Designing an antibody Fv against a bacterial DUF6883 protein

The target is a bacterial DUF6883 domain-containing protein, with this sequence: MRLPHAGGAYVPRGKVKGYLLSLSHPLGRSKARFFRGIGFDEQDAELLETELLRLAREGTVVERIPGDYGTKYIVRGGINTPAGERVSVTTVWLIETGQVRPRLVTAYPGEGSKGVE

Its site spans helices, strands and loops. It offers a mostly nonpolar patch at Phe34, Gly37 and Ile38, a polar cluster of Asp41, Gln43 and Asp44, the helical residues Leu47 and Glu51, and accessible backbone from Asn80 to Glu85.

The binder is an antibody Fv with a heavy chain (HC) and a light chain (LC), each numbered sequentially. It starts as: VH: DVQLQESGPSLVKPSQTLSLTCSVTGDSITNGGWSWIRKFPGNRLEYMGYVTYYGIARYNPSLKSRISITRDTSKNQYYLDLNSVTTEDTATYYCANGNLYYWGQGTLVTVSA VL: DIVLTQSPATLSVTPGNSVSLSCRASQSVGSRLHWYQQKSHESPRLLIKFASTLQSGIPSRFSGSGSGTDFTLSINSVETEDFGMYFCQQSSQQPLTFGGGTKLEIK

Folding the sequences together gives this model.
């Protein structure tokens, strides 16, 4: 199963720099440790966004979670690190009720991503 | 402000193990991956491998049977061991972070009888 | 392994003139091509990442272009501190590989 409308997927402003790569964000720190640990520096925010958008298009929906304000899609796939390694990542996308474009909510290690493939 | 510094012997005999240490300051080695690179006489650079943020090593296949990269998080250091060296392993050895943005100063290791 | 071929091997230039250095990959690396400078007795210094992104602290006379297999490092109005070795490096796949280098020297 593929993410609906994946070609229109987007990453909200500040999601990468202010959350996924921010070691000071109280809810995002563990994700920042992961992404920095696989090589994404603050200077690589645009690259990480590009890889996450590719994952939205090419990844596999592993769970669909309907809710009051829209449907969340859990999408798993590989991203290429700055050092040329493919690492498994899990992403959460929200399609709000009445909208079509998936919006990135969060990202974190995929199954088996402790090892670099 | 991350800094890397190589240390170890400058002379190693053929068939011995070349062992180097990289000391990292300004960041914890658990926050990223860490690499070894060498530069041969004649300016050829070779990527040797790296250790991941959680301690698993990945090696250039050309060195896989001879190379070991390990770390000690309590000392904030990581290590290169290269077994069974020959004169062809004479090179300047560099430590660097995983994406090669920051490099140590390099250390020349000569393999000679 | 991805082979990177740099040309020319040596480039002689009078300060004030502009130069271009070439790097060709044996297969596409997309934009995952980086440029380093190495002066005598120093470690490599990152100049350009991802084909065209200037690293912080690098003078704007340096620029990069290209994608896929053909890449160029340009130095506008070469200064005396620019002489030394230049290497390209790919990060499209492991193992990471480097080009053979271009020596930039005073004419």
């Amino acid at each position: 199963m593929r993410l609906p409308h994946a070609g229109g997927a987007y990453v909200p402003r500040g999601k990468v720099k202010g959350y996924l790569l921010s070691l000071s964000h109280p809810l995002g720190r563990s994700k920042a440790r992961f992404f920095r640990g696989i090589g994404f520096d603050e200077q690589d925010a645009e690259l990480l966004e590009t890889e996450l958008l590719r994952l939205a298009r090419e990844g596999t929906v592993v769970e669909r979670i309907p809710g009051d304000y829209g449907t969340k899609y859990i999408v798993r796939g590989g991203i290429n690190t700055p050092a040329g390694e493919r690492v498994s990542v899990t992403t959460v996308w929200l399609i709000e009720t009445g909208q079509v474009r998936p919006r990135l909510v969060t990202a974190y290690p995929g199954e088996g991503s402790k090892g670099v493939e | 402000d991350v800094q890397l510094q190589e240390s170890g012997p400058s002379l190693v005999k053929p068939s011995q193990t070349l062992s180097l240490t990289c000391s990292v300051t300004g960041d914890s080695i658990t926050n990223g991956g860490w690499s070894w690179i060498r530069k041969f006489p004649g300016n050829r650079l070779e990527y040797m491998g790296y250790v991941t943020y959680y301690g698993i090593a990945r090696y250039n296949p050309s060195l896989k049977s001879r190379i070991s990269i390990t770390r000690d998080t309590s000392k904030n250091q990581y290590y290169l061991d290269l077994n069974s060296v020959t004169t062809e392993d004479t090179a300047t050895y560099y430590c660097a972070n995983g994406n090669l943005y920051y490099w140590g100063q390099g250390t020349l290791v000569t393999v000679s009888a | 392994d991805i082979v990177l071929t740099q040309s020319p091997a040596t480039l002689s230039v009078t300060p004030g003139n502009s130069v271009s250095l070439s790097c060709r990959a044996s297969q596409s690396v997309g934009s995952r091509l980086h440029w380093y400078q190495q002066k005598s007795h120093e470690s490599p210094r990152l100049l350009i990442k991802f084909a065209s992104t200037l690293q912080s602290g690098i003078p704007s006379r340096f620029s990069g272009s290209g994608s896929g297999t053909d890449f160029t490092l340009s130095i506008n109005s070469v200064e005396t501190e620019d002489f030394g070795m230049y290497f390209c490096q790919q990060s499209s796949q492991q193992p990471l590989t480097f080009g053979g280098g271009t020596k930039l020297e005073i004419k």

Initially, the second HC loop meets target Gly37, Ile38, Glu85 and the tail around Lys114, while HC Tyr101 hydrogen-bonds to target Asp44. The LC reaches target Gln43, Leu47, Glu51 and the stretch from Asn80 to Glu85.

All structures and binding outcomes here are computed, not measured. Each variant is built on and compared with the current lead, the best design so far.

1. Q: If we introduce HC p.Tyr54Met / LC p.Gln94Lys, should we expect the binder to improve? A: No, expect a large decline. In the starting design, HC Tyr54 hydrogen-bonds to the backbone of target Lys114 and Val116, while LC Gln94 bonds to the backbone of target Ala83 and rests against Glu85. Methionine lacks the hydroxyl and lysine lacks the amide, so either loss could matter. The variant cannot be placed reliably on the target, leaving its contacts unknown.

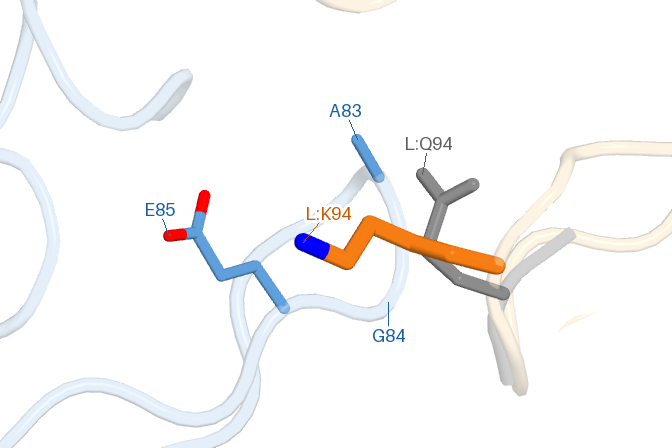
LC p.Gln94Lys is shown beside target Ala83, Gly84 and Glu85, with the old side chain gray, the new one orange and the target's residues blue. Each close-up shows one of several predicted models, with close polar atoms joined by dashes; a bond that most other predictions lack is treated as absent in the text.

2. Q: Is binding worse or better with HC p.Tyr50Ile / HC p.Tyr53Trp? A: Worse, by prediction. HC Tyr50 lies against target Glu85, and HC Tyr53 against target Gly37 and Ile38. No dependable arrangement emerges for the replacements. Branched isoleucine may reach too little of the surface, or tryptophan may be too bulky.

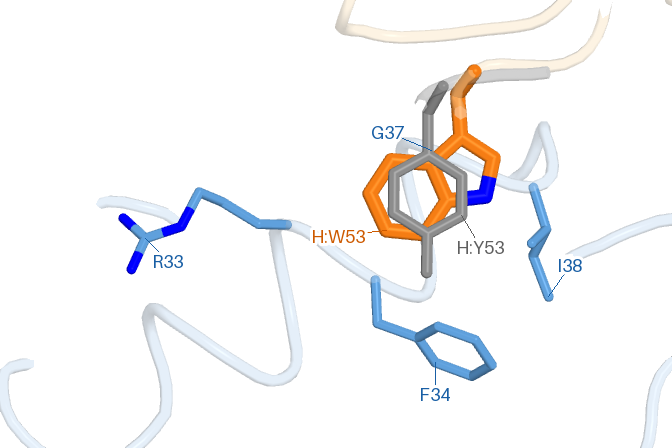
HC p.Tyr53Trp is shown with target Arg33, Phe34, Gly37 and Ile38.

3. Q: Is HC p.Gly32Ser / HC p.Asn99Asp / LC p.Ser92Ala favourable or unfavourable for binding? A: Strongly unfavourable in the model. All three original residues only graze the target, and the variant's placement is uncertain. HC Asn99 sits near target Asp44, so charge repulsion from aspartate is plausible, although that mutation is not tested alone.

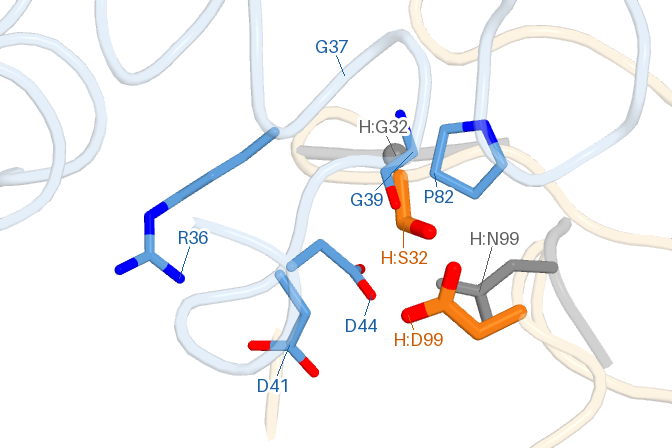
HC p.Asn99Asp / HC p.Gly32Ser is overlaid on the earlier design's pose, near target Arg36, Gly37, Asp41 and Asp44.

4. Q: Frankly, is LC p.Gln93Arg / LC p.Gln94Met bad news for binding? A: Yes, predicted binding suffers badly. LC Gln93 merely brushes target Gly84, but LC Gln94 donates a hydrogen bond to the backbone of target Ala83, which a methionine side chain cannot do. With no trustworthy complex to inspect, that loss is only a suspect.

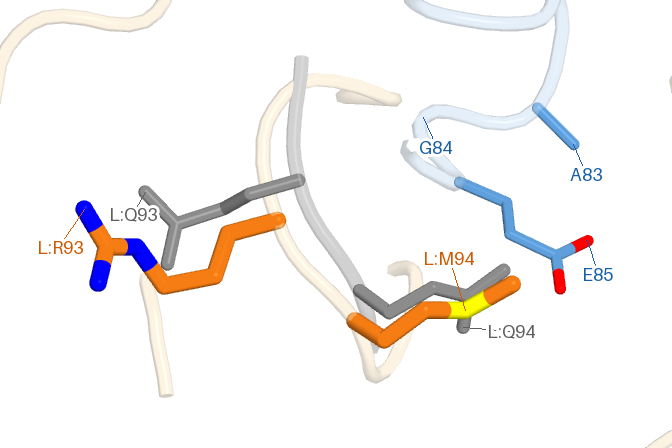
LC p.Gln93Arg / LC p.Gln94Met appears with target Ala83, Gly84 and Glu85.

5. Q: Does HC p.Tyr102His disrupt association with the target? A: No, modelled association is about the same. This third-loop tyrosine skims target Asp41 and Gln43, and histidine makes no lasting contact, so there is probably little to lose. Elsewhere, HC Asn31 gains a backbone hydrogen bond with target Gly37, and HC Tyr101 meets target Asp41. The starting design remains the current lead.

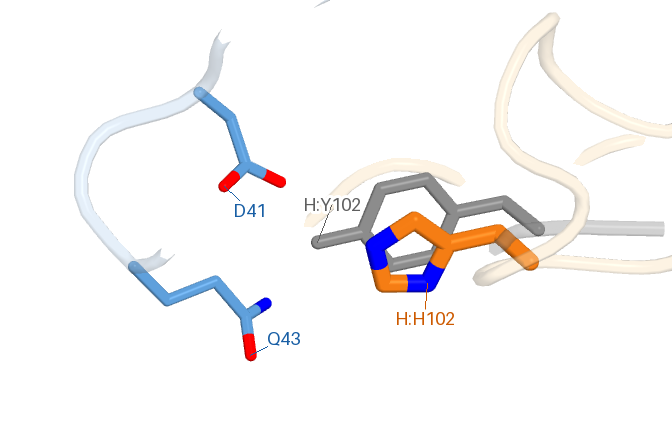
HC p.Tyr102His appears with target Asp41 and Gln43.

6. Q: Is binding lost with LC p.Lys49His / LC p.Phe50Trp? A: Yes, predicted binding declines. LC Lys49, in the framework, hydrogen-bonds to target Gln43, and LC Phe50 makes a hydrophobic contact with target Leu47. Histidine may be too short or tryptophan too large, but the modelled complex is too uncertain to tell.

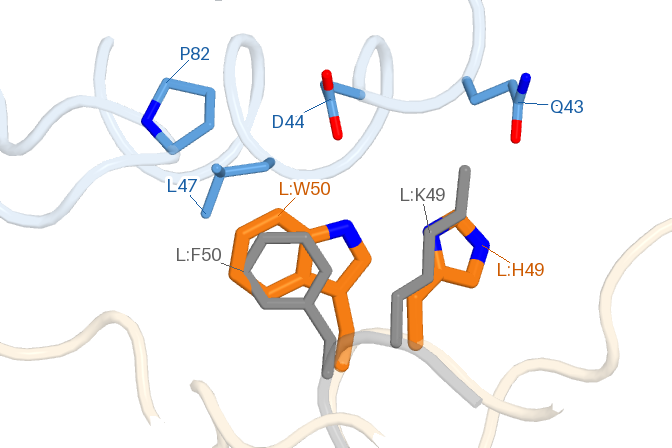
LC p.Lys49His / LC p.Phe50Trp is drawn with target Gln43, Asp44, Leu47 and Pro82.

7. Q: Should we expect improvement from HC p.Gly33Asn / HC p.Arg58His / LC p.Gln94Lys? A: No, expect a steep decline. HC Gly33 lightly touches target Gly37, while HC Arg58 and LC Gln94 hydrogen-bond to the target backbone at Val116 and Ala83, respectively. The variant finds no convincing fit. Every replacement of LC Gln94 so far accompanies a large drop, which suggests its amide matters, though other mutations are always present.

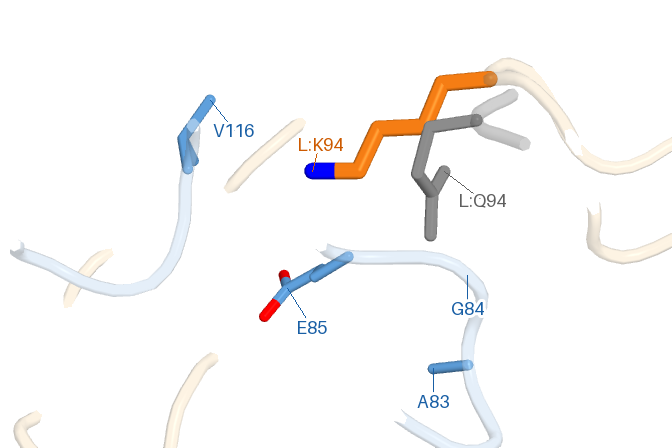
LC p.Gln94Lys is drawn with target Ala83, Gly84, Glu85 and Val116.

8. Q: Does HC p.Gly32Leu / HC p.Tyr50Glu make binding worse or better? A: Far worse, as computed. Leucine adds bulk where HC Gly32 approaches target Arg36 and Gly37, and glutamate puts a negative charge where HC Tyr50 leans on target Glu85. Crowding and repulsion are both reasonable guesses, with no reliable structure to decide between them.

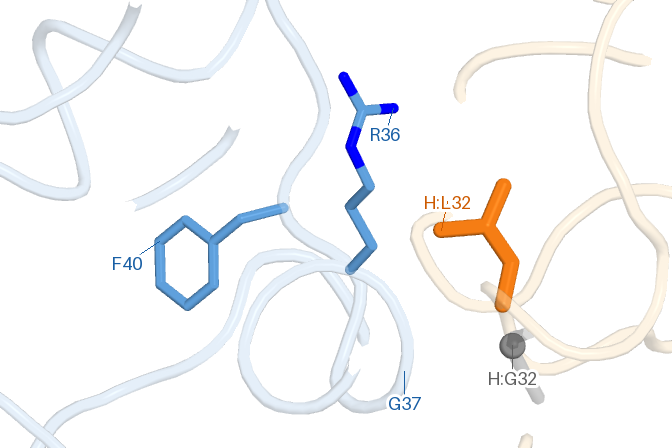
HC p.Gly32Leu is shown with target Arg36, Gly37 and Phe40.

9. Q: Would you call HC p.Tyr54Phe / HC p.Asn99Ile / LC p.Leu96Asn favourable or unfavourable? A: The prediction is very unfavourable. Phenylalanine lacks the hydroxyl that HC Tyr54 offers the target's tail. Isoleucine brings a nonpolar group near target Asp44, and asparagine a polar one near target Ala83. Any of these could contribute, and the new contacts cannot be established.

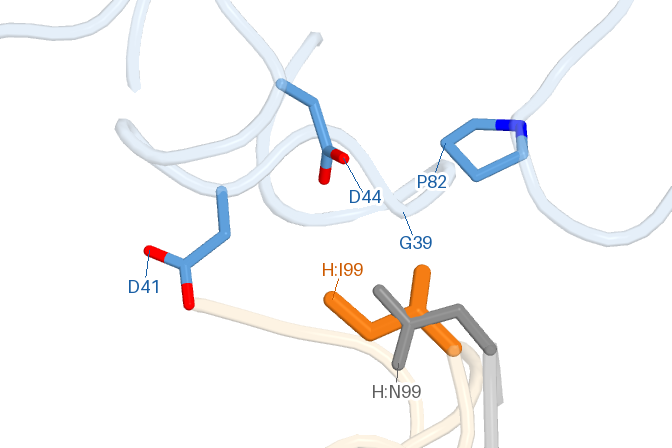
HC p.Asn99Ile is shown with target Gly39, Asp41, Asp44 and Pro82.

10. Q: Is HC p.Tyr54His / LC p.Ser92Thr bad news for binding? A: No, good news: predicted binding rises, and this variant becomes the current lead. HC His54 gives up tyrosine's hydrogen bonds to target Lys114 and Val116 and only grazes Gly115. LC Thr92, like the serine before it, just brushes target Gly84. These contacts do not explain the gain, but they suggest that those bonds to the tail are dispensable.

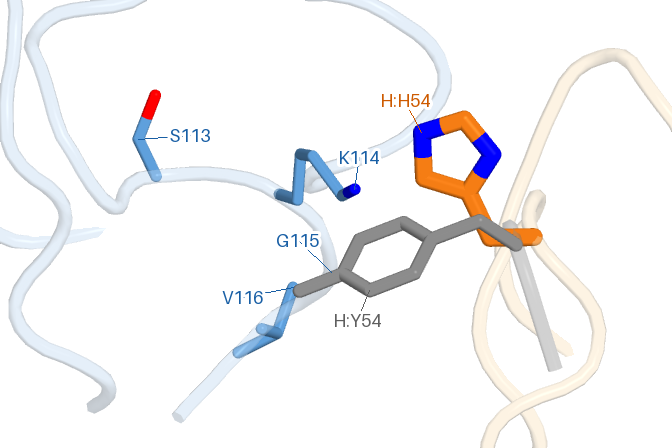
HC p.Tyr54His appears with target Ser113, Lys114, Gly115 and Val116.

11. Q: Does HC p.Gly32Asn / HC p.His54Tyr disrupt association? A: Yes, modelled association weakens. HC Asn32 touches target Arg36 and Gly37 as lightly as glycine does, while the restored tyrosine rests on target Lys114 and bonds to its backbone. HC Tyr102 also gains a hydrogen bond to target Asp41, and LC Lys49 a salt bridge with target Asp44. The decline is unexplained: added contacts need not mean a better design.

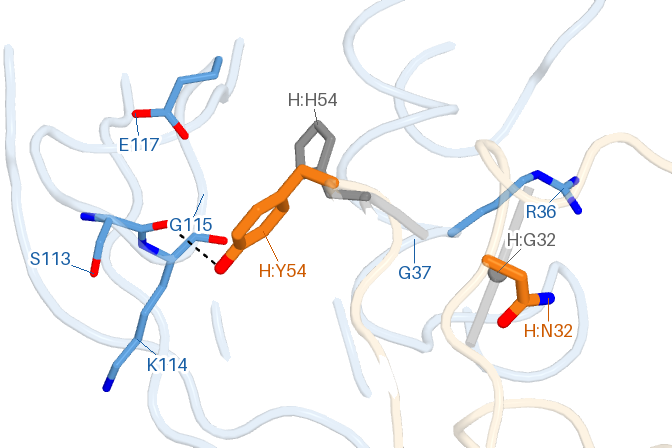
HC p.Gly32Asn / HC p.His54Tyr appears with target Arg36, Gly37, Lys114 and Gly115.

12. Q: Do we lose binding with HC p.Gly32Asn / HC p.Tyr53Ile / LC p.Arg32Lys? A: Yes, expected binding falls sharply. In the current lead, HC Gly32 makes little contact, but HC Tyr53 covers target Phe34, Gly37 and Ile38. LC Arg32 pairs with target Glu51 while bonding to the backbone of Asn80 and Thr81. Lysine keeps the charge without arginine's forked set of donors, and isoleucine lacks tyrosine's flat face. Either may be why no credible complex emerges.

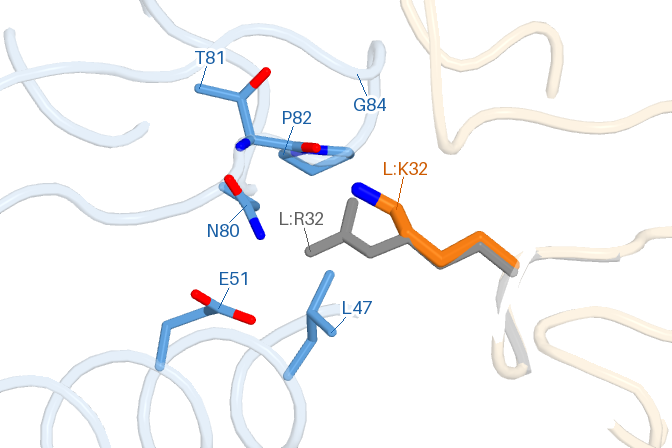
LC p.Arg32Lys is overlaid on the earlier design's pose, near target Leu47, Glu51, Asn80 and Thr81.

13. Q: If we introduce HC p.Thr52Arg, should the binder improve? A: Yes, improvement is expected, and this becomes the current lead. Threonine has no steady partner, whereas the longer, positive arginine forms a salt bridge with target Glu85. HC Gly32 also gains a backbone hydrogen bond with target Arg36, while LC Gln94 stops resting against target Glu85. This lone mutation earns the credit, most likely through the charge pair.

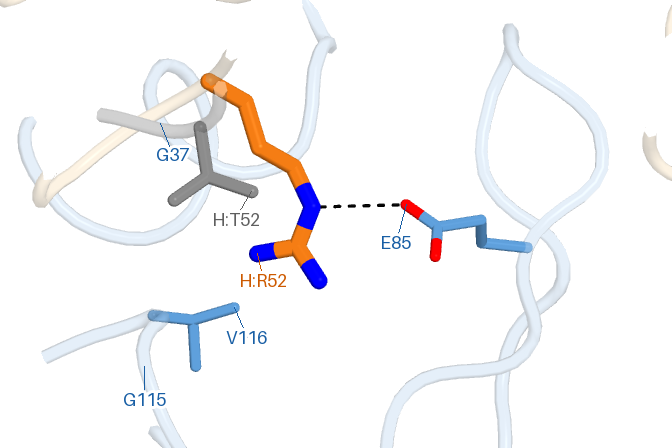
HC p.Thr52Arg is drawn with target Gly37, Glu85, Gly115 and Val116.

14. Q: Is binding worse or better with HC p.Gly32Asn / LC p.Val29Ile? A: Better, by prediction, so both mutations are carried forward. HC Asn32 loses glycine's backbone bond with target Arg36, and LC position 29 has no stable target contact before or after. Elsewhere, HC Arg52 settles against target Glu85, HC Asn99 bonds to the backbone of target Gly39, and HC Tyr101 meets target Asp41. The LC gives up contacts with target Leu47, Asn80 and Ala83. The benefit looks indirect and cannot be assigned to either mutation.

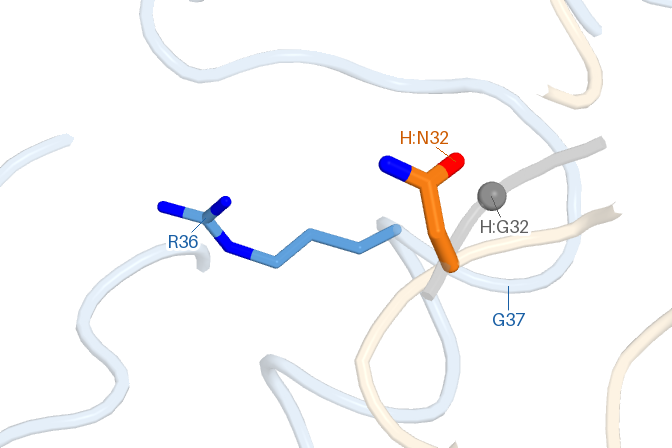
HC p.Gly32Asn is drawn with target Arg36 and Gly37.

15. Q: Is HC p.Arg52Leu / HC p.Tyr53Asn / HC p.Asn99Leu favourable or unfavourable? A: Highly unfavourable in the model. The mutations remove the charge that pairs with target Glu85, the ring lying on target Arg33, Phe34 and Gly37, and the amide bonded to target Gly39. The replacements probably cannot fill these roles, although their placement is unresolved.

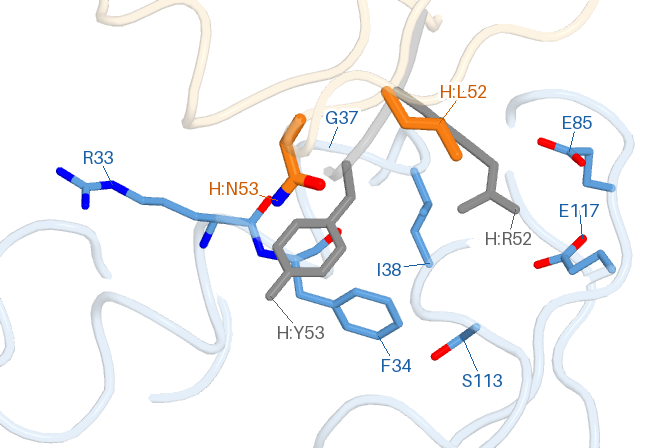
HC p.Arg52Leu / HC p.Tyr53Asn is overlaid on the earlier design's pose, near target Phe34, Gly37, Ile38 and Glu85.

16. Q: Is HC p.His54Lys / LC p.Phe50Ile / LC p.Leu96Ile bad news? A: No, computed binding rises, making this the current lead. HC His54 rests on target Lys114, whereas lysine makes no lasting contact, and LC Ile50 keeps only a trace of phenylalanine's contact with target Leu47. LC Ile96, however, sits against target Ala83, which leucine only skims. HC Arg52 now reaches target Ile38, LC Arg32 meets target Leu47, and the LC Thr92 backbone bonds to target Asn80. Some HC contacts with target Gly39, Asp41 and Glu85 are lost. A closer fit around target Ala83 may help, but no mutation is isolated.

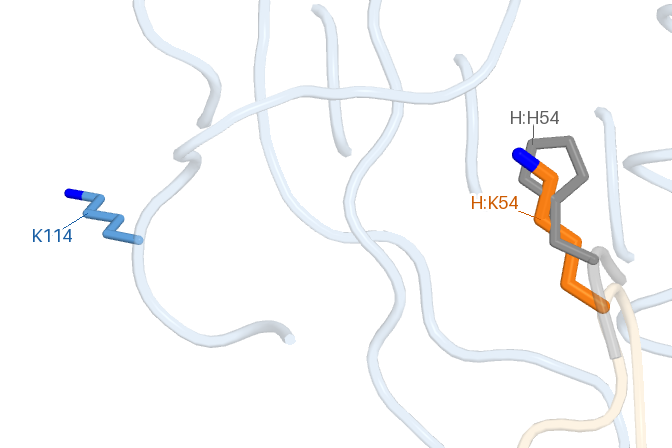
HC p.His54Lys is shown with target Lys114.

Variant 16 is the best design overall, predicted to be far better than the start. It carries HC p.Gly32Asn / p.Thr52Arg / p.Tyr54Lys and LC p.Val29Ile / p.Phe50Ile / p.Ser92Thr / p.Leu96Ile, and its interface is modelled with confidence.

Final sequence: VH: DVQLQESGPSLVKPSQTLSLTCSVTGDSITNNGWSWIRKFPGNRLEYMGYVRYKGIARYNPSLKSRISITRDTSKNQYYLDLNSVTTEDTATYYCANGNLYYWGQGTLVTVSA VL: DIVLTQSPATLSVTPGNSVSLSCRASQSIGSRLHWYQQKSHESPRLLIKIASTLQSGIPSRFSGSGSGTDFTLSINSVETEDFGMYFCQQSTQQPITFGGGTKLEIK

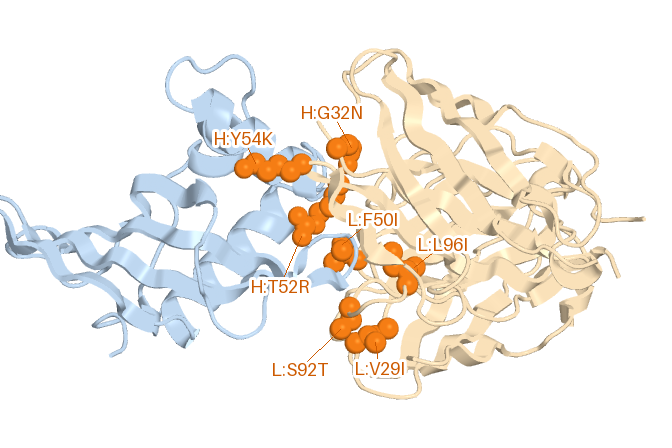
The whole final complex shows the target in pale blue, the binder in pale orange and side chains that differ from the start as orange spheres.

What does this target want from a binder? The predictions favour arginines facing its glutamates: HC Arg52 and Arg58 at target Glu85, and LC Arg32 at target Glu51 and the backbone of Asn80 and Thr81. The evidence is cleanest for HC Arg52, the only one introduced or changed by itself.

They also favour tyrosine at HC 53, against target Arg33, Phe34 and Gly37. The target's Asp41, Gln43 and Asp44 cluster takes hydrogen-bonding partners, supplied by HC Asn99, Tyr101 and Tyr102 and by LC Lys49 and Gln55. Along target Asn80 to Glu85, the preferred design combines backbone bonds from LC Ser91 and Thr92 with the amide of LC Gln94, the nonpolar LC Ile96 and the ring and hydroxyl of HC Tyr50. Neither a grip on the target's tail from HC 54 nor a ring at LC 50 appears necessary.

The predictions argue against putting acids near the target's acids, making HC 99 hydrophobic, or replacing HC Tyr50, HC Tyr53, LC Arg32 or LC Gln94. These cautions all come from combined mutations, so each remains an inference.